# A nanobody on the helices of Cmr5

Our starting design is a nanobody of 120 residues, modelled against a largely helical face of the bacterial CRISPR type III-B protein Cmr5.

The target sequence: MTREQRRAKSTFERVSQHQGKEKTWRDQYGGMAHKIPVLVRQAGLAQTLAFVESRGKDPHRMLLADLAKTVELSKDALLKQSREAPLGEYLRLTREVLAVAQWYKRFAQSVLDVEAGAEE

The starting nanobody: QVQLQESGGGSVQAGGSLRLSCVASGSISSALSMDWYRQAPGKQRELVAGIPNFGLPVYGDFVKGRFTISRDNAKNTVYLQMDSLKPEDTAVYYCAALYMDEDLITYRYWGHGTQVTVSS

This is the structural model for those sequences.
Amino acid sequence: MTREQRRAKSTFERVSQHQGKEKTWRDQYGGMAHKIPVLVRQAGLAQTLAFVESRGKDPHRMLLADLAKTVELSKDALLKQSREAPLGEYLRLTREVLAVAQWYKRFAQSVLDVEAGAEE
Amino acid sequence: QVQLQESGGGSVQAGGSLRLSCVASGSISSALSMDWYRQAPGKQRELVAGIPNFGLPVYGDFVKGRFTISRDNAKNTVYLQMDSLKPEDTAVYYCAALYMDEDLITYRYWGHGTQVTVSS
């Protein structure tokens, strides 16, 4: 199984667990999932993760936890490393989070039925 | 291309039971998920139940233990056992299958739907 196939499978397993949530919950989770890749590219990893955490709603907290687990970290470790990692580790983590976040965006649409622009 | 055909819908009194079936023209064991959705007139389509190829079944929050999804891979069939039916369960019920190809593109197939009507 390729690295990208592992990312897709791991992301699907986590996103599919939210498929039965109410539309408002799914829109908040999925709407944010749609935004993370562009936010990371424009504002960087640390600012993006801080922004998502500051929104503070349960779906956003769950998205951070899911994202962290997919890159094999706890949420607290992901946040801490985004603030404190040396540059080389920070850039590697940024690339890994971005690759995984693209799958969260895709499955927000195909699994949770959440379009880009949904109110997060 | 997968074709899905639902059966087992009909009219039932509140408190009654129905068992829906969905037969697929292709292998359901290779699907990422086999799902049941419903749509009542004037409402948005919503997940009733899904059974991913890995992990536990998921249910819409409104199900509250009343429905059970299952599958029989040998018959290429997915089932929805619906118990303790209520008038608000009245809807067209759709079978859906989510696949991922070897290029990691996801696509979803829909059945034609079966009407469930629950009288008070």
């Amino acid at each position: 199984m390729t690295r990208e196939q592992r990312r897709a499978k791991s992301t699907f397993e986590r996103v599919s667990q939210h498929q039965g949530k109410e539309k408002t919950w799914r829109d908040q989770y999925g709407g944010m999932a749609h935004k993370i890749p562009v936010l990371v590219r424009q504002a960087g990893l640390a600012q993006t993760l801080a922004f998502v955490e500051s929104r503070g709603k349960d779906p956003h907290r769950m998205l951070l936890a899911d994202l962290a687990k997919t890159v094999e970290l706890s949420k607290d470790a992901l946040l801490k490393q985004s603030r404190e990692a040396p540059l080389g580790e920070y850039l590697r983590l940024t690339r890994e989070v971005l690759a995984v976040a693209q799958w969260y965006k895709r499955f927000a649409q195909s699994v949770l039925d959440v379009e880009a622009g949904a109110e997060e | 291309q997968v074709q899905l055909q639902e059966s087992g819908g009909g009219s039932v009194q509140a408190g009654g039971s129905l068992r829906l079936s969905c037969v697929a023209s292709g292998s359901i064991s290779s699907a990422l998920s086999m799902d049941w959705y419903r749509q009542a007139p004037g409402k948005q389509r919503e997940l009733v139940a899904g059974i991913p190829n890995f992990g536990l079944p998921v249910y819409g929050d409104f199900v509250k233990g009343r429905f059970t999804i299952s599958r029989d891979n040998a018959k290429n069939t997915v089932y929805l056992q619906m118990d303790s039916l209520k008038p608000e369960d009245t809807a067209v019920y759709y079978c859906a299958a989510l696949y991922m190809d070897e290029d990691l593109i996801t696509y979803r197939y829909w059945g034609h739907g079966t009407q469930v009507t629950v009288s008070s």

All the structures and binding effects we discuss come from computation, and none has been measured. Residues are numbered sequentially along each chain, without an antibody numbering scheme.

All three binding loops meet at the target's Phe12, which lies against Leu32 of CDR1, Pro52 and Phe54 of CDR2, and Leu98 of CDR3. On one side, the binder's Asp35 and framework Tyr37 hydrogen-bond to the target's Gln19. On the other, the binder's Met100 and Leu104 rest against the target's Trp103 and its neighbours. Each candidate is built on the best design so far, which we call the working design, and is compared with it.

## The CDR3 edge and the surroundings of Phe12

We begin with Arg108Gln, which pushes predicted binding sharply downward. In CDR3, Arg108 donates a hydrogen bond to the backbone of the target's Ser110. With glutamine there is no reliable placement of the binder, so we have no new contacts to inspect. Glutamine is shorter and uncharged, which suggests that reach, positive charge or both matter here. Arginine stays.

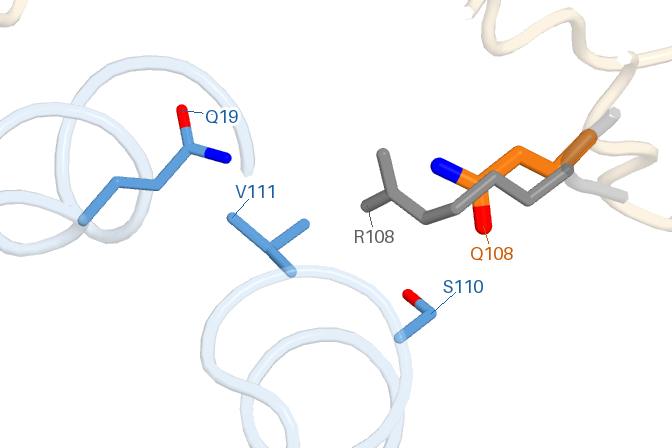
Arg108Gln with the target's Gln19, Ser110 and Val111, showing the old side chain in gray, the new one in orange and target residues in blue. Dashes in these pictures mark polar contacts in a single prediction; a bond that most other predictions lack is treated as absent in the text.

With Phe54Lys, the binder's hold on the target is expected to tighten. The CDR2 phenylalanine lies across the target's Lys9, Phe12 and Glu13, whereas lysine rests against Glu13 alone. Nearby, the binder's Leu56 gains a backbone hydrogen bond to the target's Gln17. A flexible, positive side chain probably suits the acidic neighbour better than a ring does. This becomes the working design.

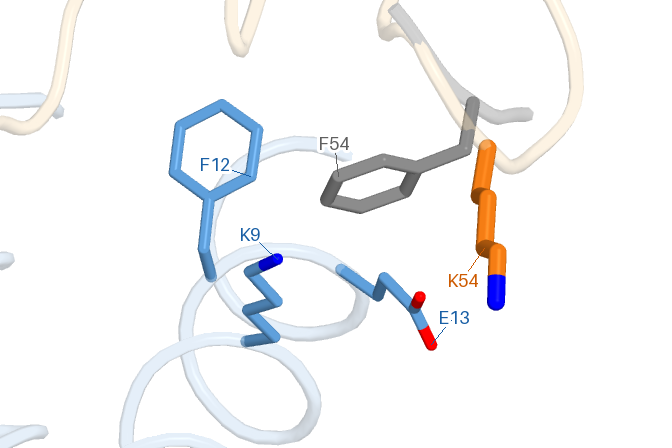
Phe54Lys with the target's Lys9, Phe12 and Glu13.

Carrying Tyr59Trp, the binder is predicted to bind much like the working design. Either ring at this CDR2 position only grazes the target's Gly20, so the larger one seems to have nothing more to grip. We keep tyrosine.

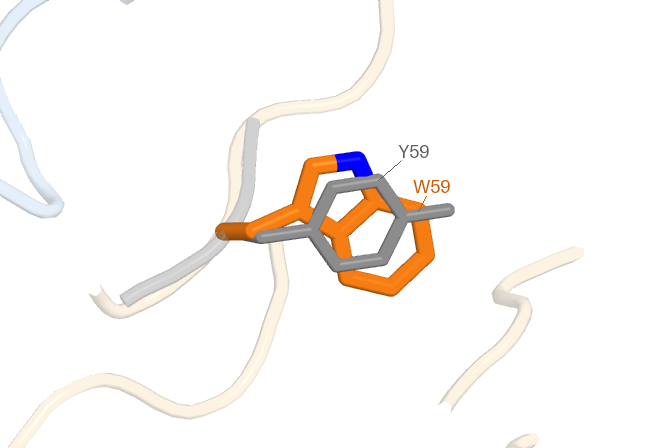
Tyr59Trp, with no target residue near enough to draw.

Set against the working design, Leu98Tyr comes out about level in modelled binding. Tyrosine keeps leucine's contact with the target's Phe12, adds Val111 and hydrogen-bonds to the backbone of Ser110. Elsewhere in CDR3, Thr106 settles against the target's Phe107 as Met100 leaves it, and Arg108 forms a salt bridge with the target's Asp113. The contacts look richer, yet they bring no clear gain, and leucine stays.

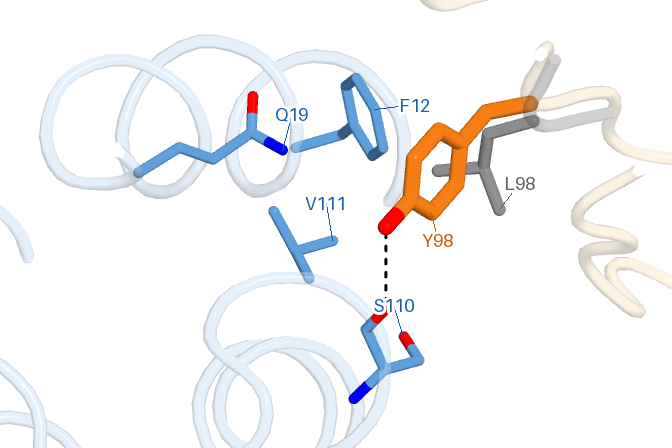
Leu98Tyr with the target's Phe12, Gln19, Ser110 and Val111.

Ser33Val/Asp35Gln/Arg108Val sends computed binding steeply down. In the working design, CDR1's Ser33 touches the target's Phe12, Asp35 only brushes Gln19, and Arg108 bonds to the Ser110 backbone. The candidate has no dependable bound arrangement and is dropped. Losing the arginine could be enough, given what we see with glutamine there, but we cannot separate the three changes.

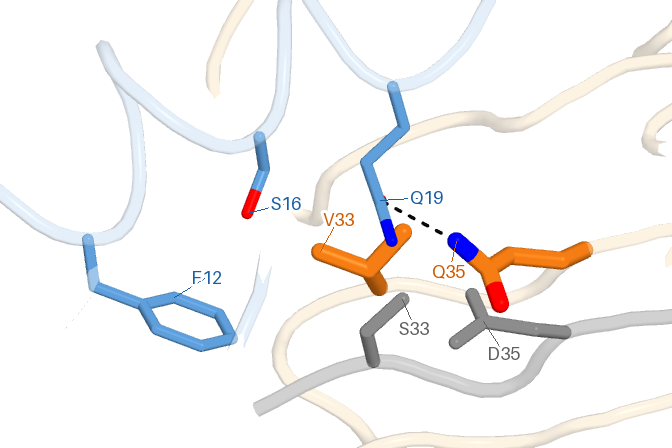
Ser33Val/Asp35Gln with the target's Phe12, Ser16 and Gln19.

## The rim at Gln17 and the patch around Trp103

Once Leu56Lys is in place, the predicted hold strengthens. This CDR2 residue makes the same backbone hydrogen bond to the target's Gln17 before and after, so the contacts do not explain the gain. Perhaps a polar side chain is more comfortable than a greasy one at this rim. We carry Lys56 forward.

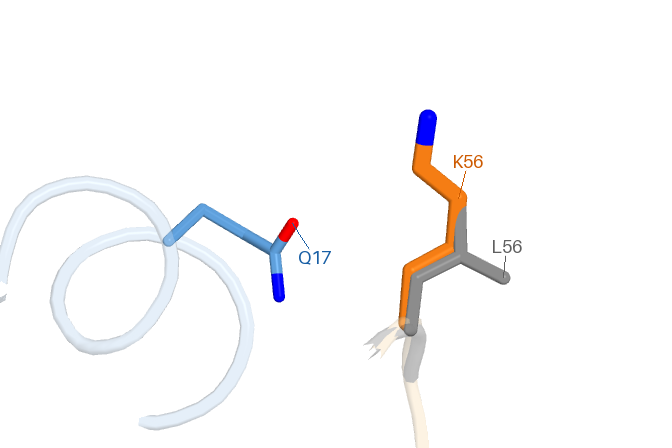
Leu56Lys with the target's Gln17.

With Thr106Ile, the nanobody is expected to bind about as well as the working design. The CDR3 threonine skims the target's Phe107 and Ser110, while the more hydrophobic isoleucine sits properly against Phe107. Meanwhile the binder's Met100 gives up Phe107 and picks up the target's Lys9. This looks like one residue taking over another's contact, and the candidate is not adopted.

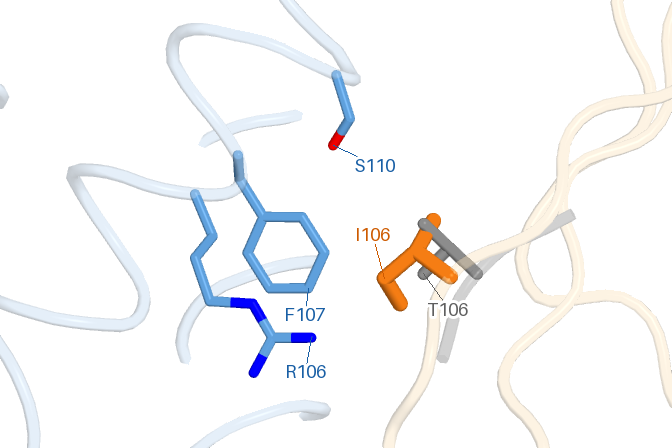
Thr106Ile with the target's Arg106, Phe107 and Ser110.

Next to the working design, Ile28Thr/Thr106Ile/Arg108Lys comes out ahead in predicted binding. Position 28, in CDR1, has no lasting contact with either side chain. Ile106 now lies against both Trp103 and Phe107 of the target. Lys108 keeps the bond to the target's Ser110 backbone and adds a salt bridge to Asp113. The binder's Pro52 regains the target's Phe12 as Ser33 leaves it, Met100 loses Phe107, and framework Asp61 loses its backbone bond to the target's Gly20.

Hydrophobic packing beside a charge pair is a plausible explanation. However, Thr106Ile alone makes little difference and the other two changes are never isolated, so the credit belongs to the set. All three enter the working design.

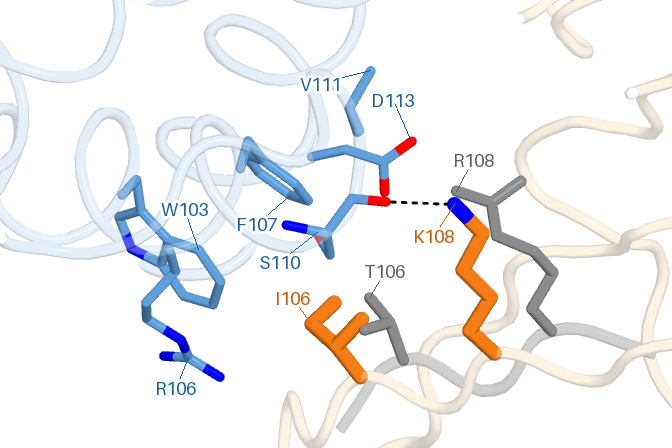
Thr106Ile/Arg108Lys with the target's Trp103, Arg106, Phe107, Ser110, Val111 and Asp113.

Lys56Asn leaves modelled binding essentially where it is. The backbone bond to the target's Gln17 survives, as it does with leucine and lysine. Since neutral asparagine serves about as well, the earlier gain at this position more likely reflects polarity, or the removal of leucine, than positive charge. Lysine stays.

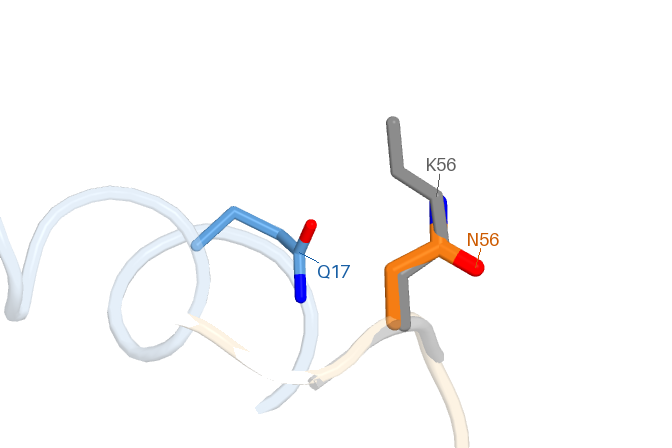
Lys56Asn with the target's Gln17.

## The polar site at Gln19 and the periphery of the loops

With Asp35Leu present, the hold is predicted to loosen. In the working design, Asp35 hydrogen-bonds to the target's Gln19. Leucine's side chain cannot do that and hardly meets it, and the binder's Tyr37 loses its bond to Gln19 too. The binder's Ser33 and Ile106 gain contact with the target's Phe12, and Ile106 also with Ser110, while Pro52 leaves Phe12 and Met100 leaves Trp103. The new packing apparently cannot replace what is lost, and we keep aspartate.

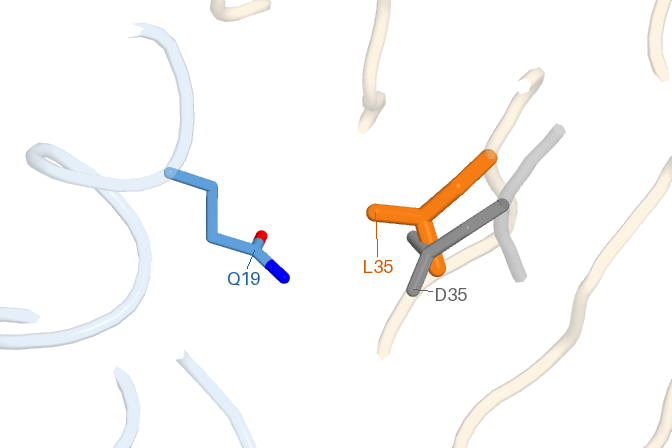
Asp35Leu with the target's Gln19.

Carrying Glu102Asp, the binder matches the working design in computed binding, more or less. Both acids at this CDR3 position sit at the very fringe of the target's Gln5, so shortening the side chain probably matters little. The binder's Ile106 slips off the target's Trp103 without an evident cost. Glutamate stays.

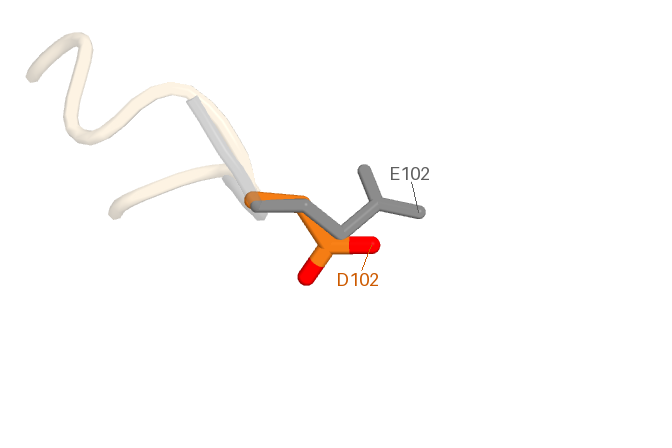
Glu102Asp, with no target residue near enough to draw.

Compared with the working design, Pro57Ala is roughly equivalent in predicted binding. Neither residue stays in touch with the target, and CDR2 appears not to need proline's rigidity here. The change is not taken up.

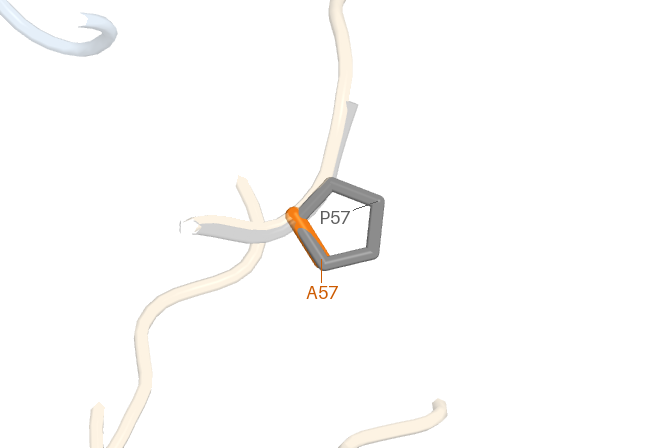
Pro57Ala, with no target residue near enough to draw.

## Side-chain size in CDR3 and CDR2

Leu104Trp drives predicted binding far downward. The CDR3 leucine nestles against the target's Glu4, Gln5 and Trp103, and makes a backbone hydrogen bond to the target's Arg106. Tryptophan touches the same packing partners but loses that bond. The binder's Ile106 also leaves Trp103, and its Lys54 ends up near the like charge of the target's Lys9. The bulky ring probably shifts the way the binder sits, so we keep leucine.

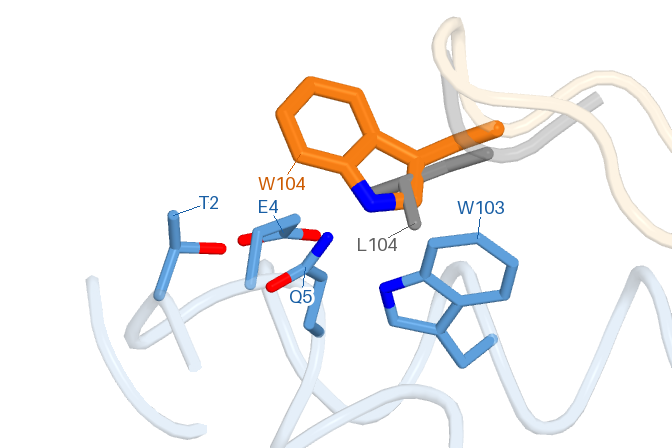
Leu104Trp with the target's Thr2, Glu4, Gln5 and Trp103.

Given Val58Ile, the binder's grip is expected to weaken. In CDR2, valine lies against the target's Gln17, while isoleucine meets Ser16 instead. The binder's Lys56 loses its backbone bond to Gln17, Pro52 loses the target's Phe12, and Ile106 loses Trp103. A single extra carbon seems enough to disturb a close fit. Valine stays.

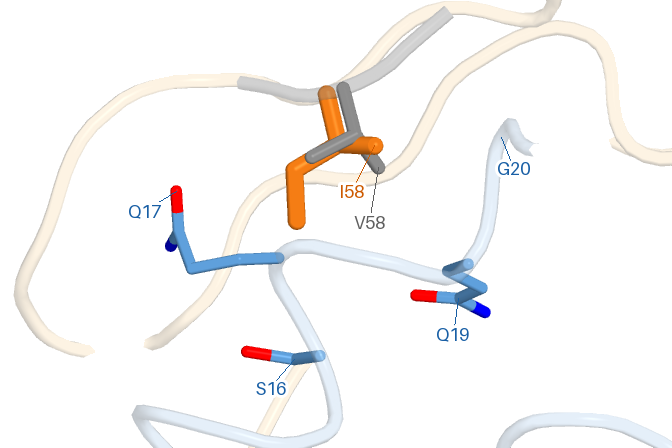
Val58Ile with the target's Ser16, Gln17, Gln19 and Gly20.

With Gly55Phe, the nanobody is predicted to bind far worse than the working design. The CDR2 glycine only just reaches the target's Gln17. Phenylalanine lands on the target's Glu13, while the binder's Lys54 loses that residue and Lys56 loses its bond to Gln17. The ring may be crowding out its neighbours, or the loop may favor a backbone shape that comes easily to glycine. We keep glycine.

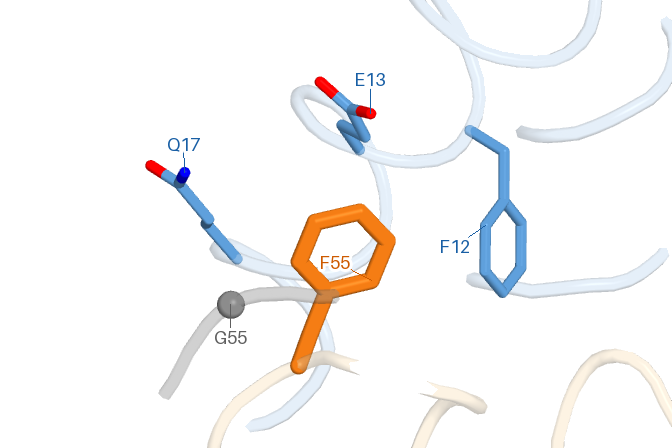
Gly55Phe with the target's Phe12, Glu13 and Gln17.

Against the working design, Asp35Leu/Gly55Gln/Tyr59Trp falls behind in modelled binding. Gln55 rests on the target's Glu13 and hydrogen-bonds to its backbone and to Ser16, though Lys54 again loses Glu13. Leu35 and Tyr37 make no hydrogen bond to the target's Gln19, and Trp59 still only grazes Gly20. The binder's Ile106 gains the target's Phe12 as Pro52 loses it. Asp35Leu is unfavorable by itself and could account for the decline, so we cannot judge Gln55 separately. The candidate is set aside.

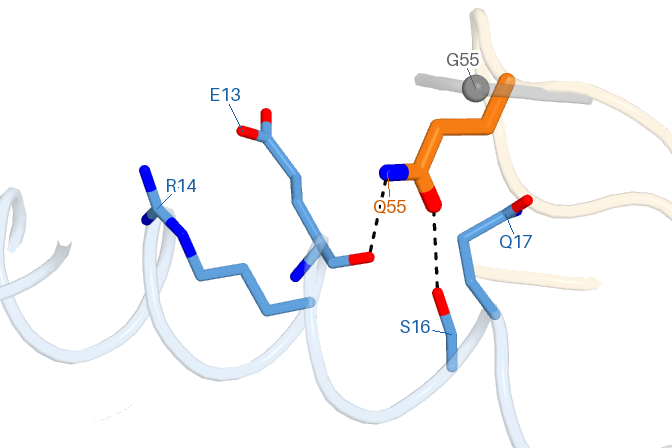
Gly55Gln with the target's Glu13, Arg14, Ser16 and Gln17.

Leu98Phe lowers predicted binding. The ring extends leucine's contact with the target's Phe12 to Ser110 and Val111, and the binder's Ser33 gains Phe12. But Pro52 loses Phe12, and both Met100 and Ile106 lose the target's Trp103. Tyrosine is tolerated here, perhaps because its hydroxyl can bond to Ser110, although that comparison uses an earlier working design. Neither ring improves on leucine, which stays.

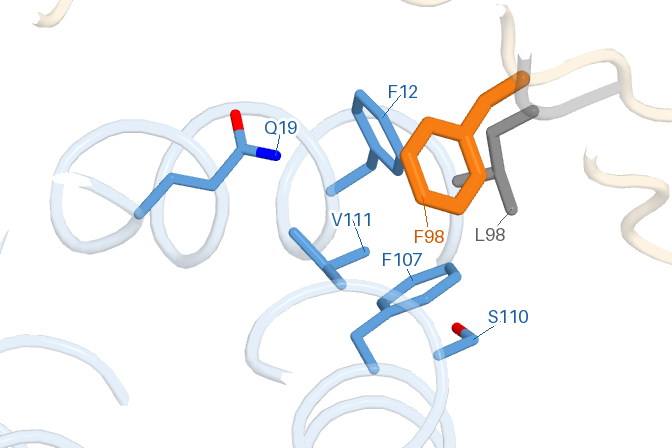
Leu98Phe with the target's Phe12, Gln19, Phe107, Ser110 and Val111.

With Asn53Asp/Lys56Asn/Met100Leu, the hold is expected to stay about the same. In CDR2, position 53 goes from brushing the target's Phe12 to no stable contact, and Asn56 keeps the backbone bond to Gln17. In CDR3, Leu100 retains the target's Trp103 but lacks methionine's reach to Ala8 and Lys9, while the binder's Ile106 gains the target's Arg106. The set is tolerated, possibly because the Trp103 contact survives, but it is not adopted.

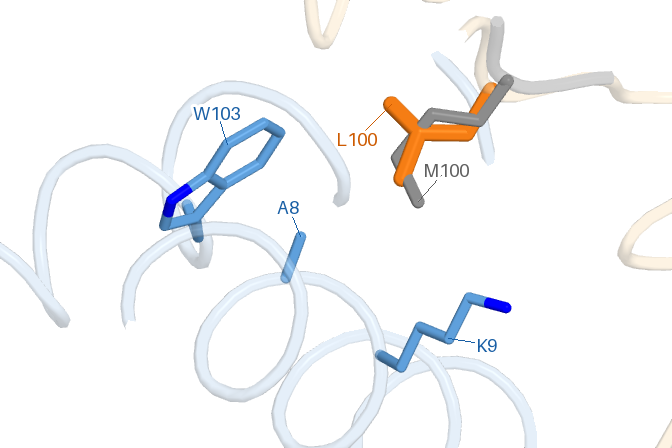
Met100Leu with the target's Ala8, Lys9 and Trp103.

## What this face of Cmr5 asks of a binder

The best design overall carries Ile28Thr/Phe54Lys/Leu56Lys/Thr106Ile/Arg108Lys. It is predicted to bind far better than the starting nanobody, and its interface is modelled with confidence.

The final sequence: QVQLQESGGGSVQAGGSLRLSCVASGSTSSALSMDWYRQAPGKQRELVAGIPNKGKPVYGDFVKGRFTISRDNAKNTVYLQMDSLKPEDTAVYYCAALYMDEDLIIYKYWGHGTQVTVSS

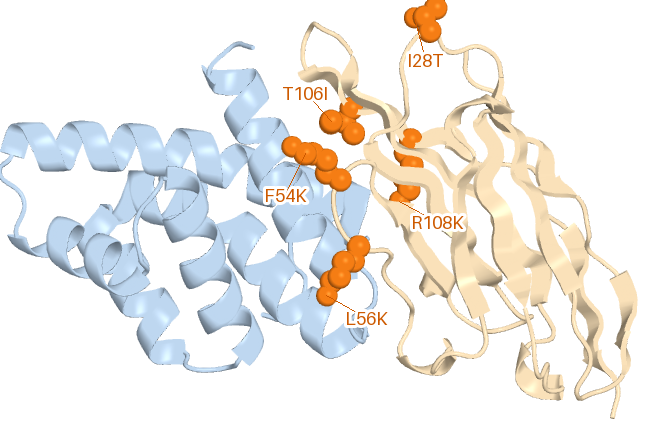
The whole final complex, with the target in pale blue, the binder in pale orange and the side chains that differ from the start as orange spheres.

The predictions favor moderately sized hydrophobic side chains over the target's aromatic residues. The binder's Leu32, Pro52 and Leu98 cover Phe12. Its Met100, Leu104 and Ile106 gather on Trp103, with Ile106 reaching Phe107 as well.

Around that core, they favor polar partners. The binder's Asp35 and Tyr37 hydrogen-bond to the target's Gln19. Lys54 faces the target's Glu13, forming a salt bridge in the final model. Position 108 does best with a long, positive side chain that reaches the target's Ser110 backbone and can pair with Asp113. Along the target's Gln17, the preferred arrangement is glycine at binder position 55, a polar residue at 56 and valine at 58. The changes tried at binder positions 57, 59 and 102 make little difference.

What the predictions discourage is a shorter, neutral residue at binder position 108, a hydrophobic one at 35, and added bulk such as phenylalanine at 55 or 98, isoleucine at 58 or tryptophan at 104. On this surface, a side chain that gains contacts of its own often costs its neighbours theirs, so the favored changes tend to leave the surrounding fit intact.